The binder covers a mixed patch on a helix-turn-helix transcriptional regulator from Actinomycetes. The target's helices present tyrosines, a histidine and a glutamate, while its neighboring strands offer a tryptophan and a run of positively charged residues. The binder, a 69-residue miniprotein, meets this surface with two helices.

Target sequence: MTLSKDLVAASATPMVLLVLSTGPDYGYSILRRIAEASDGQLEWSEGLLYPLLHRLERAGRISAQWGVADSGRRRKYYTLTSDGAAELASLEAQWQLAARTINALREAASAATTPAHATVPSATPGAPSSTAPTPGPRPKERA

Starting binder: GKRRAEVDDDFEGAEERYNERYEAIERKKARLKASGRYDRAGRRRINAEHGRALRAWSREMRAIRRQLR

Each candidate adds one mutation to the reference, the best design so far. Every structure described here, and every gain, loss or tie, is a computational estimate rather than a measurement.

## Asn19 to Asp

The binder's Asn19, in the first helix, rests against the target's Trp66 and Lys76. The bottom line on changing it to Asp: predicted binding is essentially unaffected. Aspartate has much the same shape and keeps the same neighbors, which may explain the tie, although the binder's Tyr18 loses its hydrogen bond to target His54. The starting design remains the reference.

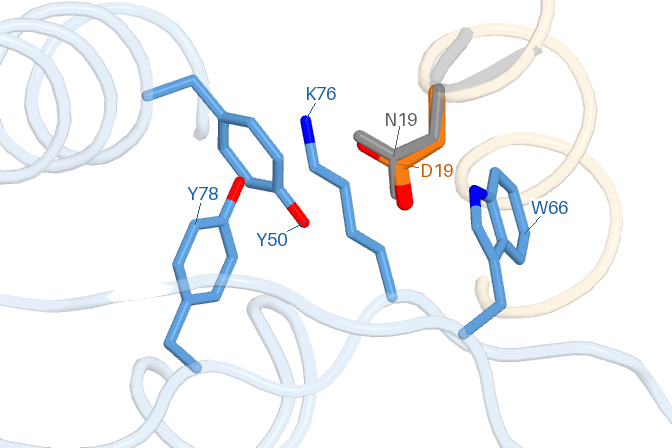
Asn19 to Asp, with the old side chain in gray, the new one in orange, and target Tyr50, Trp66, Lys76 and Tyr78 in blue. Dashes in these pictures mark polar contacts in a single prediction; a bond that most other predictions lack is treated as absent in the text.

## Tyr22 to Gln

One turn along, the binder's Tyr22 leans on target His54. Assuming the binder acquires Gln here, the complex is expected to be less stable. Glutamine finds no steady partner, and the salt bridge from binder Glu23 to target Lys76 also disappears. Reaching the histidine probably helps secure this end of the helix, and Tyr22 stays.

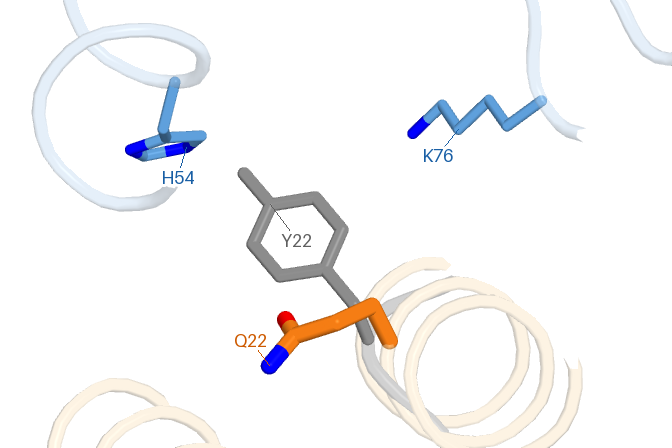
Tyr22 to Gln, shown with target His54 and Lys76.

## Glu12 to Pro

Glu12, in the binder's first helix, hydrogen-bonds to target Tyr26, lies against that ring and Tyr28, and forms a salt bridge with Arg75. The Pro form is predicted to grip the target less tightly and is set aside.

Proline only grazes Arg75. The binder's Asp8 and Asp9 also lose their salt bridges, and its Ser58 a hydrogen bond. Both the missing carboxylate and proline's tendency to distort helices could contribute.

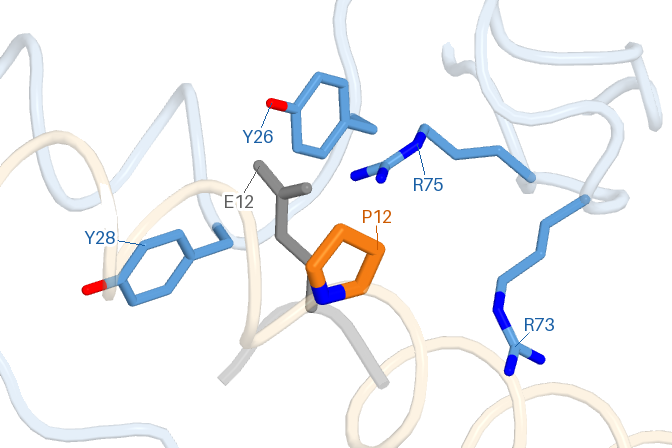
Glu12 to Pro, among target Tyr26, Tyr28, Arg73 and Arg75.

## Leu54 to Ile

On the binder's second helix, Leu54 covers target Gly47 and Pro51. With Ile in its place, modelled engagement likely remains steady, and the reference is unchanged. Isoleucine touches only Pro51, and binder Ser58 gives up its hydrogen bond to target Glu46, so the exact fit here seems to matter little.

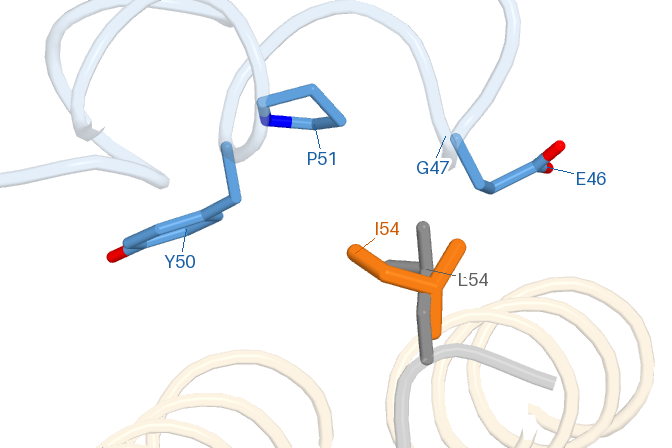
Leu54 to Ile, with target Glu46, Gly47, Tyr50 and Pro51.

## Glu23 to Ile

Back on the first helix, the binder's Glu23 lies against target Trp66, hydrogen-bonds to it and pairs with the charge of Lys76. In silico, the Ile variant's affinity declines relative to the reference, so it is dropped. Isoleucine still touches the tryptophan but can make neither polar interaction, and binder Glu15 and Glu16 lose some packing. Hydrophobic contact alone appears to be a poor substitute.

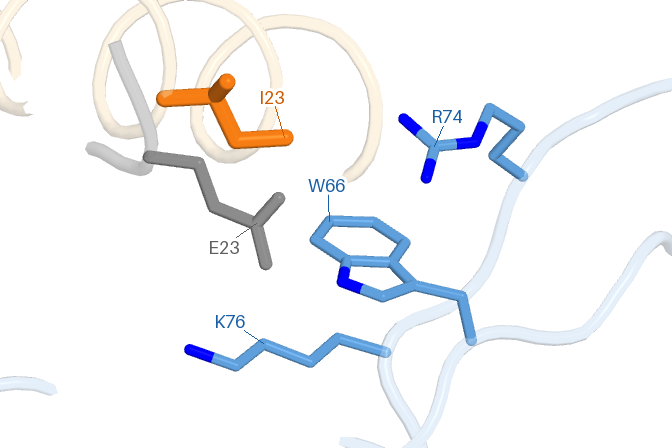
Glu23 to Ile, near target Trp66, Arg74 and Lys76.

## Glu23 to Asp

This candidate shortens the same glutamate, the partner of target Trp66 and Lys76, by one carbon. The bottom line on Asp: improved predicted binding. The hydrogen bond and salt bridge survive without the packing against Trp66, and binder Glu12 gains contact with target Arg73. A shorter acid may make the same polar links while sacrificing less flexibility. This becomes the reference.

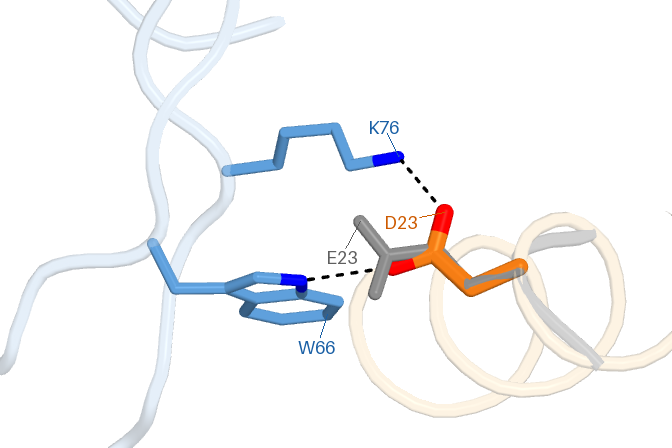
Glu23 to Asp, beside target Trp66 and Lys76.

## Phe11 to Ala

Phe11, in the binder's first helix, sits against target Tyr28. If the binder takes on Ala instead, the complex is predicted to be more stable. The small methyl group still touches Tyr28, and binder Met61 now reaches that tyrosine from the second helix. Removing the bulky ring plausibly lets both helices settle around it. Ala11 joins Asp23 in the reference.

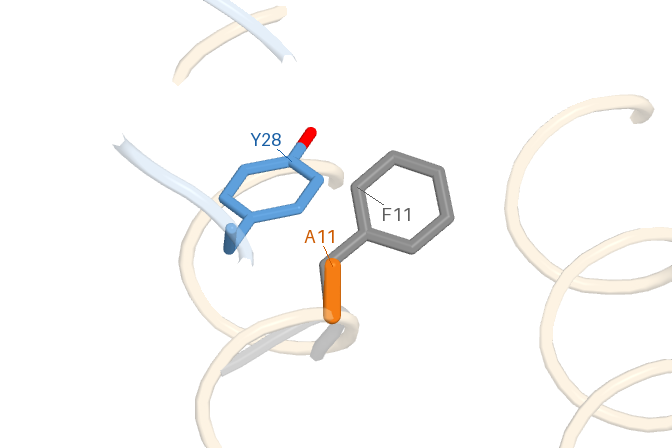
Phe11 to Ala, next to target Tyr28.

## Asn19 to Ile

Here the binder's Asn19, still against target Trp66 and Lys76, gives way to a branched hydrophobic residue. The Ile form is computed to grip far less tightly, and Asn19 stays.

Isoleucine keeps those neighbors and adds target Tyr50, but the surroundings suffer. Binder Asp23 loses its hydrogen bond to Trp66, binder Glu12 and Glu20 lose some packing, and binder Arg17 comes close to the like charge of target Arg73. Since aspartate is tolerated, this spot probably suits a compact polar side chain.

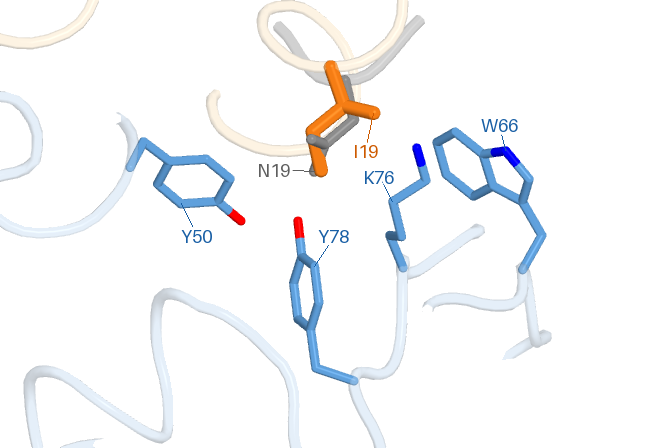
Asn19 to Ile, with target Tyr50, Trp66, Lys76 and Tyr78.

## Glu16 to Gln

Glu16, in the binder's first helix, forms a salt bridge with target Arg73 and rests on Arg74. The Gln variant's engagement likely holds steady in the model, leaving the reference as it is. The neutral amide keeps the Arg74 contact and loses the salt bridge, suggesting that this charge pair adds little.

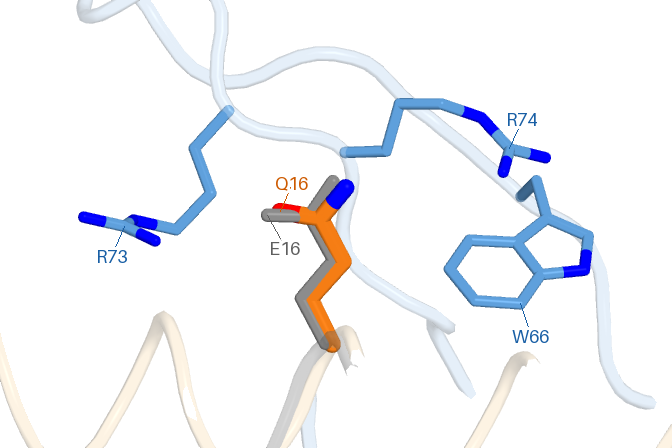
Glu16 to Gln, near target Trp66, Arg73 and Arg74.

## Glu20 to Val

A turn further on, the binder's Glu20 touches target Trp66 and makes a salt bridge with Arg74. In silico, the Val variant's affinity is on par with the reference, which keeps Glu20. Valine retains only the tryptophan contact. Salt bridges often earn little when water competes for the charges, and that may apply here.

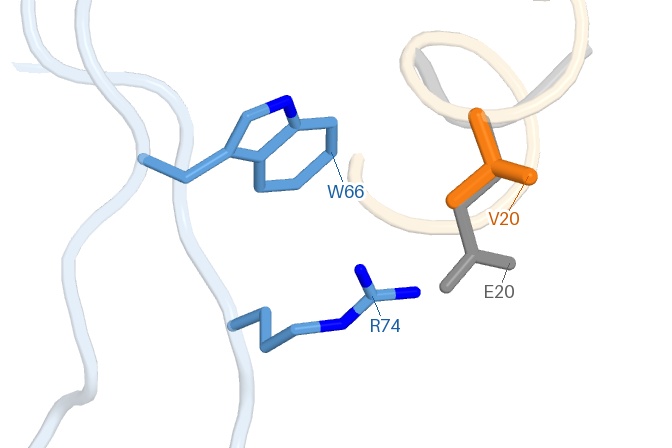
Glu20 to Val, beside target Trp66 and Arg74.

## Leu54 to Asn

This mutation puts a polar amide where the binder's Leu54 meets target Gly47 and Pro51. The predicted bottom line: binding is about the same, and Leu54 is retained. Asparagine makes no lasting target contact, binder Glu15 loses its hydrogen bond to the backbone of target Gly27, and binder Met61 leaves target Tyr28. The contacts do not explain why these losses cost so little.

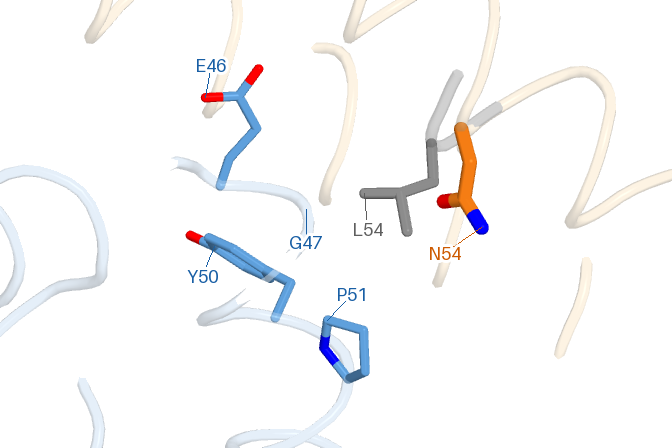
Leu54 to Asn, with target Glu46, Gly47, Tyr50 and Pro51.

## Trp57 to Phe

Trp57, on the binder's second helix, presses against target Glu46 and Tyr50. Assuming it becomes Phe, the complex is expected to be more stable. The smaller ring keeps the same partners, and binder Leu54 now touches Glu46 too. Less bulk may let the helix sit more comfortably on the target. Phe57 is carried forward with Ala11 and Asp23.

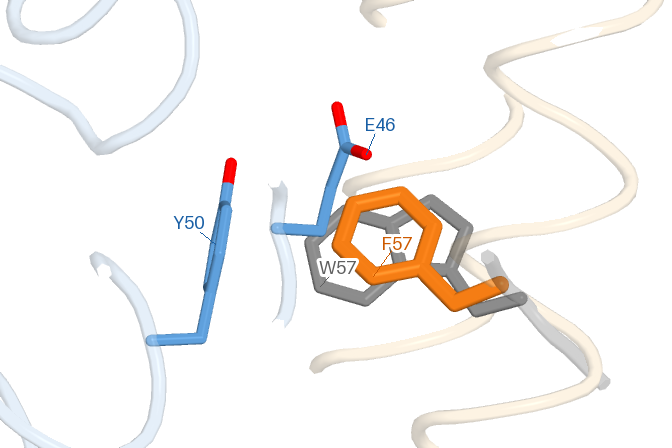
Trp57 to Phe, against target Glu46 and Tyr50.

## Tyr22 to Arg

The binder's Tyr22, resting on target His54, now becomes a long, positively charged residue. The Arg form is predicted to hold the target about as tightly, so the reference stands. Arginine preserves the His54 contact that glutamine loses and adds a hydrogen bond to it, but also approaches the positive target Arg58. The attraction and repulsion may roughly cancel.

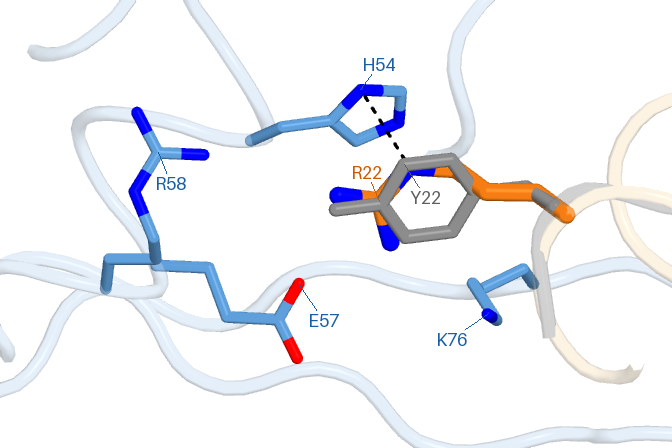
Tyr22 to Arg, among target His54, Glu57, Arg58 and Lys76.

## Met61 to Phe

Met61, in the binder's second helix, spans target Tyr28 and Glu46. With Phe there, computed engagement likely stays level, and Met61 is kept. The ring reaches target Leu31 as well. Meanwhile Glu46 changes partners, gaining the binder's Ser58 and Arg62 while losing its Leu54 and Arg65, which looks like an even trade.

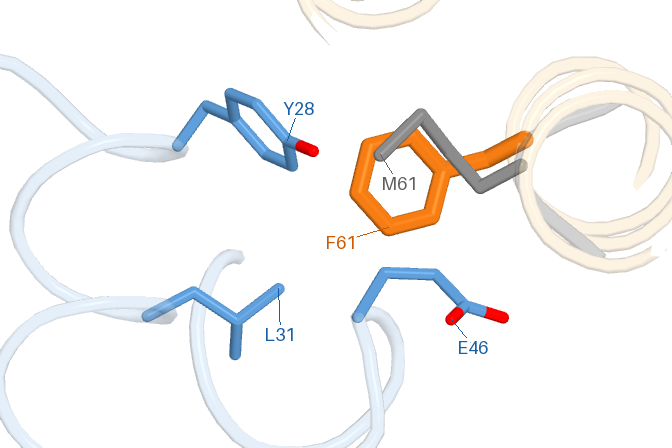
Met61 to Phe, with target Tyr28, Leu31 and Glu46.

## Phe57 to Lys

The binder's Phe57 lies against target Glu46 and Tyr50, and this candidate replaces its ring with a flexible, charged chain. In silico, the Lys variant's affinity falls far below that of the reference, and it is discarded. The binder adopts a different pose, with Lys57 near the like charge of target Arg73. The original site probably cannot accommodate a charge in place of its hydrophobic packing, even with a glutamate nearby.

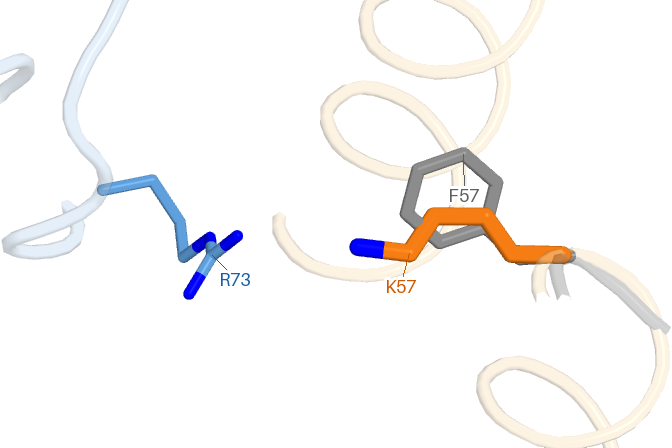
Phe57 to Lys, with the old binder laid onto the new pose and target Arg73 drawn.

## Phe57 to Leu

The same ring, against target Glu46 and Tyr50, is now exchanged for an aliphatic side chain. The bottom line on Leu: no real change in predicted binding, so Phe57 stays. Leucine keeps those partners, though binder Met61 slips off target Tyr28. Moderate hydrophobic bulk seems to count for more here than aromaticity.

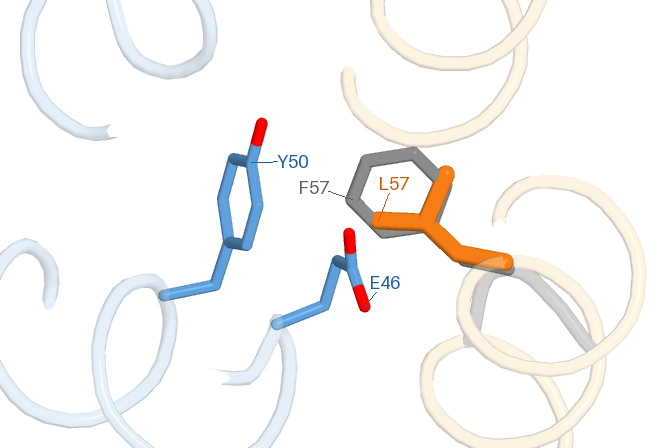
Phe57 to Leu, against target Glu46 and Tyr50.

## Glu20 to Asp

The binder's Glu20 contacts target Trp66 and pairs with Arg74. Should it shorten to Asp, the modelled complex will be about as stable as before, and the reference is unchanged. Aspartate preserves both interactions. Together with the valine result, this suggests a position that is relaxed about length and charge.

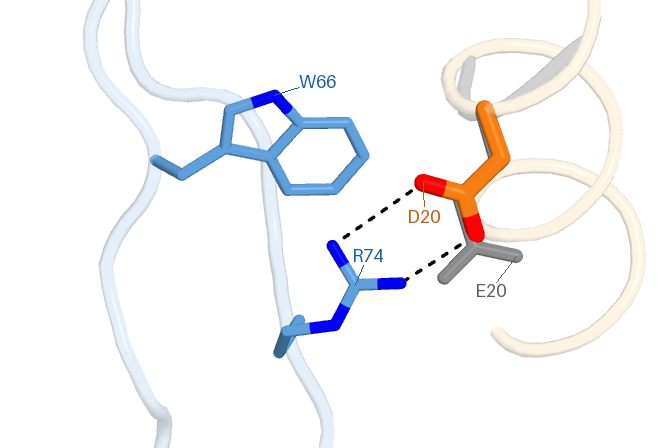
Glu20 to Asp, beside target Trp66 and Arg74.

## Glu16 to Met

The binder's Glu16, which bridges to target Arg73 and touches Arg74, is swapped for a nonpolar chain of similar length. The Met form is predicted to grip about as tightly, and Glu16 remains. Methionine lies along both arginines without a salt bridge. As with glutamine, the negative charge appears dispensable.

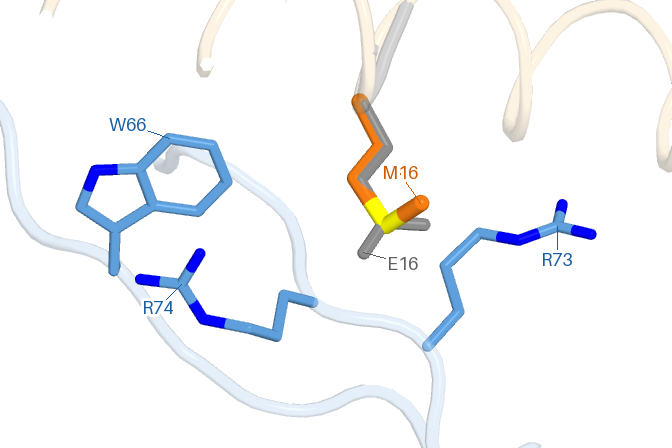
Glu16 to Met, near target Trp66, Arg73 and Arg74.

## Asp9 to Ser

Early in the first helix, the binder's Asp9 holds target Arg73 through a salt bridge and a backbone hydrogen bond. The Ser variant's predicted engagement likely remains steady, so it is not adopted. The backbone bond persists, and a hydrogen bond from the serine side chain replaces the salt bridge, perhaps making up for it.

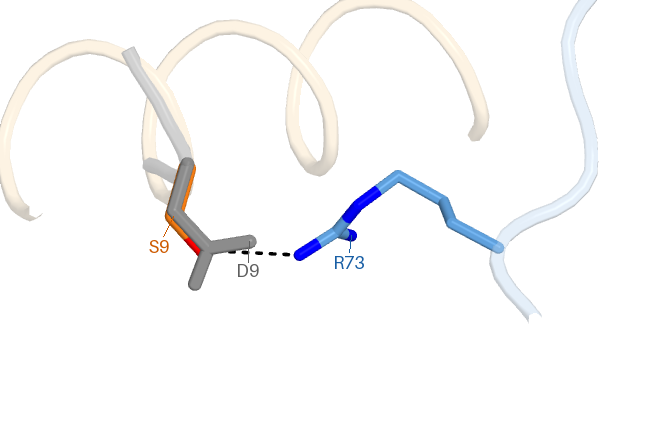
Asp9 to Ser, next to target Arg73.

## What the target wants

The best design overall carries Phe11 to Ala, Glu23 to Asp and Trp57 to Phe. It is predicted to bind far better than the start, and its interface is modelled with confidence.

Final binder: GKRRAEVDDDAEGAEERYNERYDAIERKKARLKASGRYDRAGRRRINAEHGRALRAFSREMRAIRRQLR

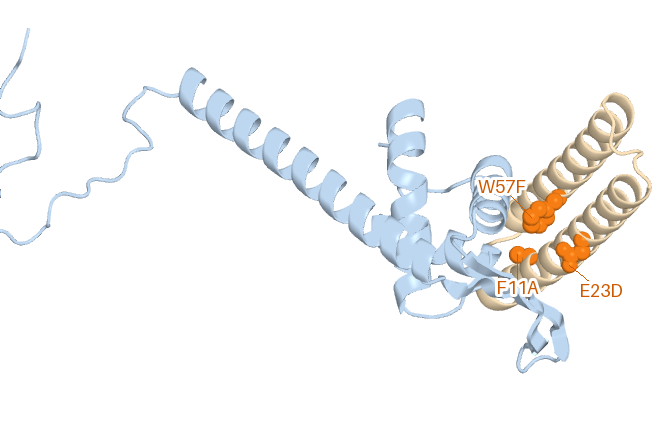
The final complex, with the target in pale blue, the binder in pale orange, and the mutated side chains Ala11, Asp23 and Phe57 as orange spheres.

The predictions favor an acidic first helix that supplies most of the interface. The binder's Asp8, Glu12 and Glu15 gather around target Tyr28, with Glu15 hydrogen-bonding to the target's backbone and Tyr50, while binder Tyr18 meets target Tyr50 and His54. Of those binder positions only 12 is varied, so the case for the others rests on structure alone.

Further along the binder, the predictions prefer a compact polar residue at 19, a side chain at 22 that reaches target His54, and a short acid at 23 for target Trp66 and Lys76. They also reward restraint in bulk: Ala over Phe at 11, and a mid-sized hydrophobic residue, Phe or Leu, at 57. Positions 9, 16, 20, 54 and 61 accept the individual substitutions tried, with no clear gain.

The changes to avoid, by these estimates, are proline at 12, glutamine at 22, isoleucine at 23 and, above all, isoleucine at 19 or lysine at 57. Every predicted improvement comes from a smaller side chain that keeps its predecessor's partners on the target.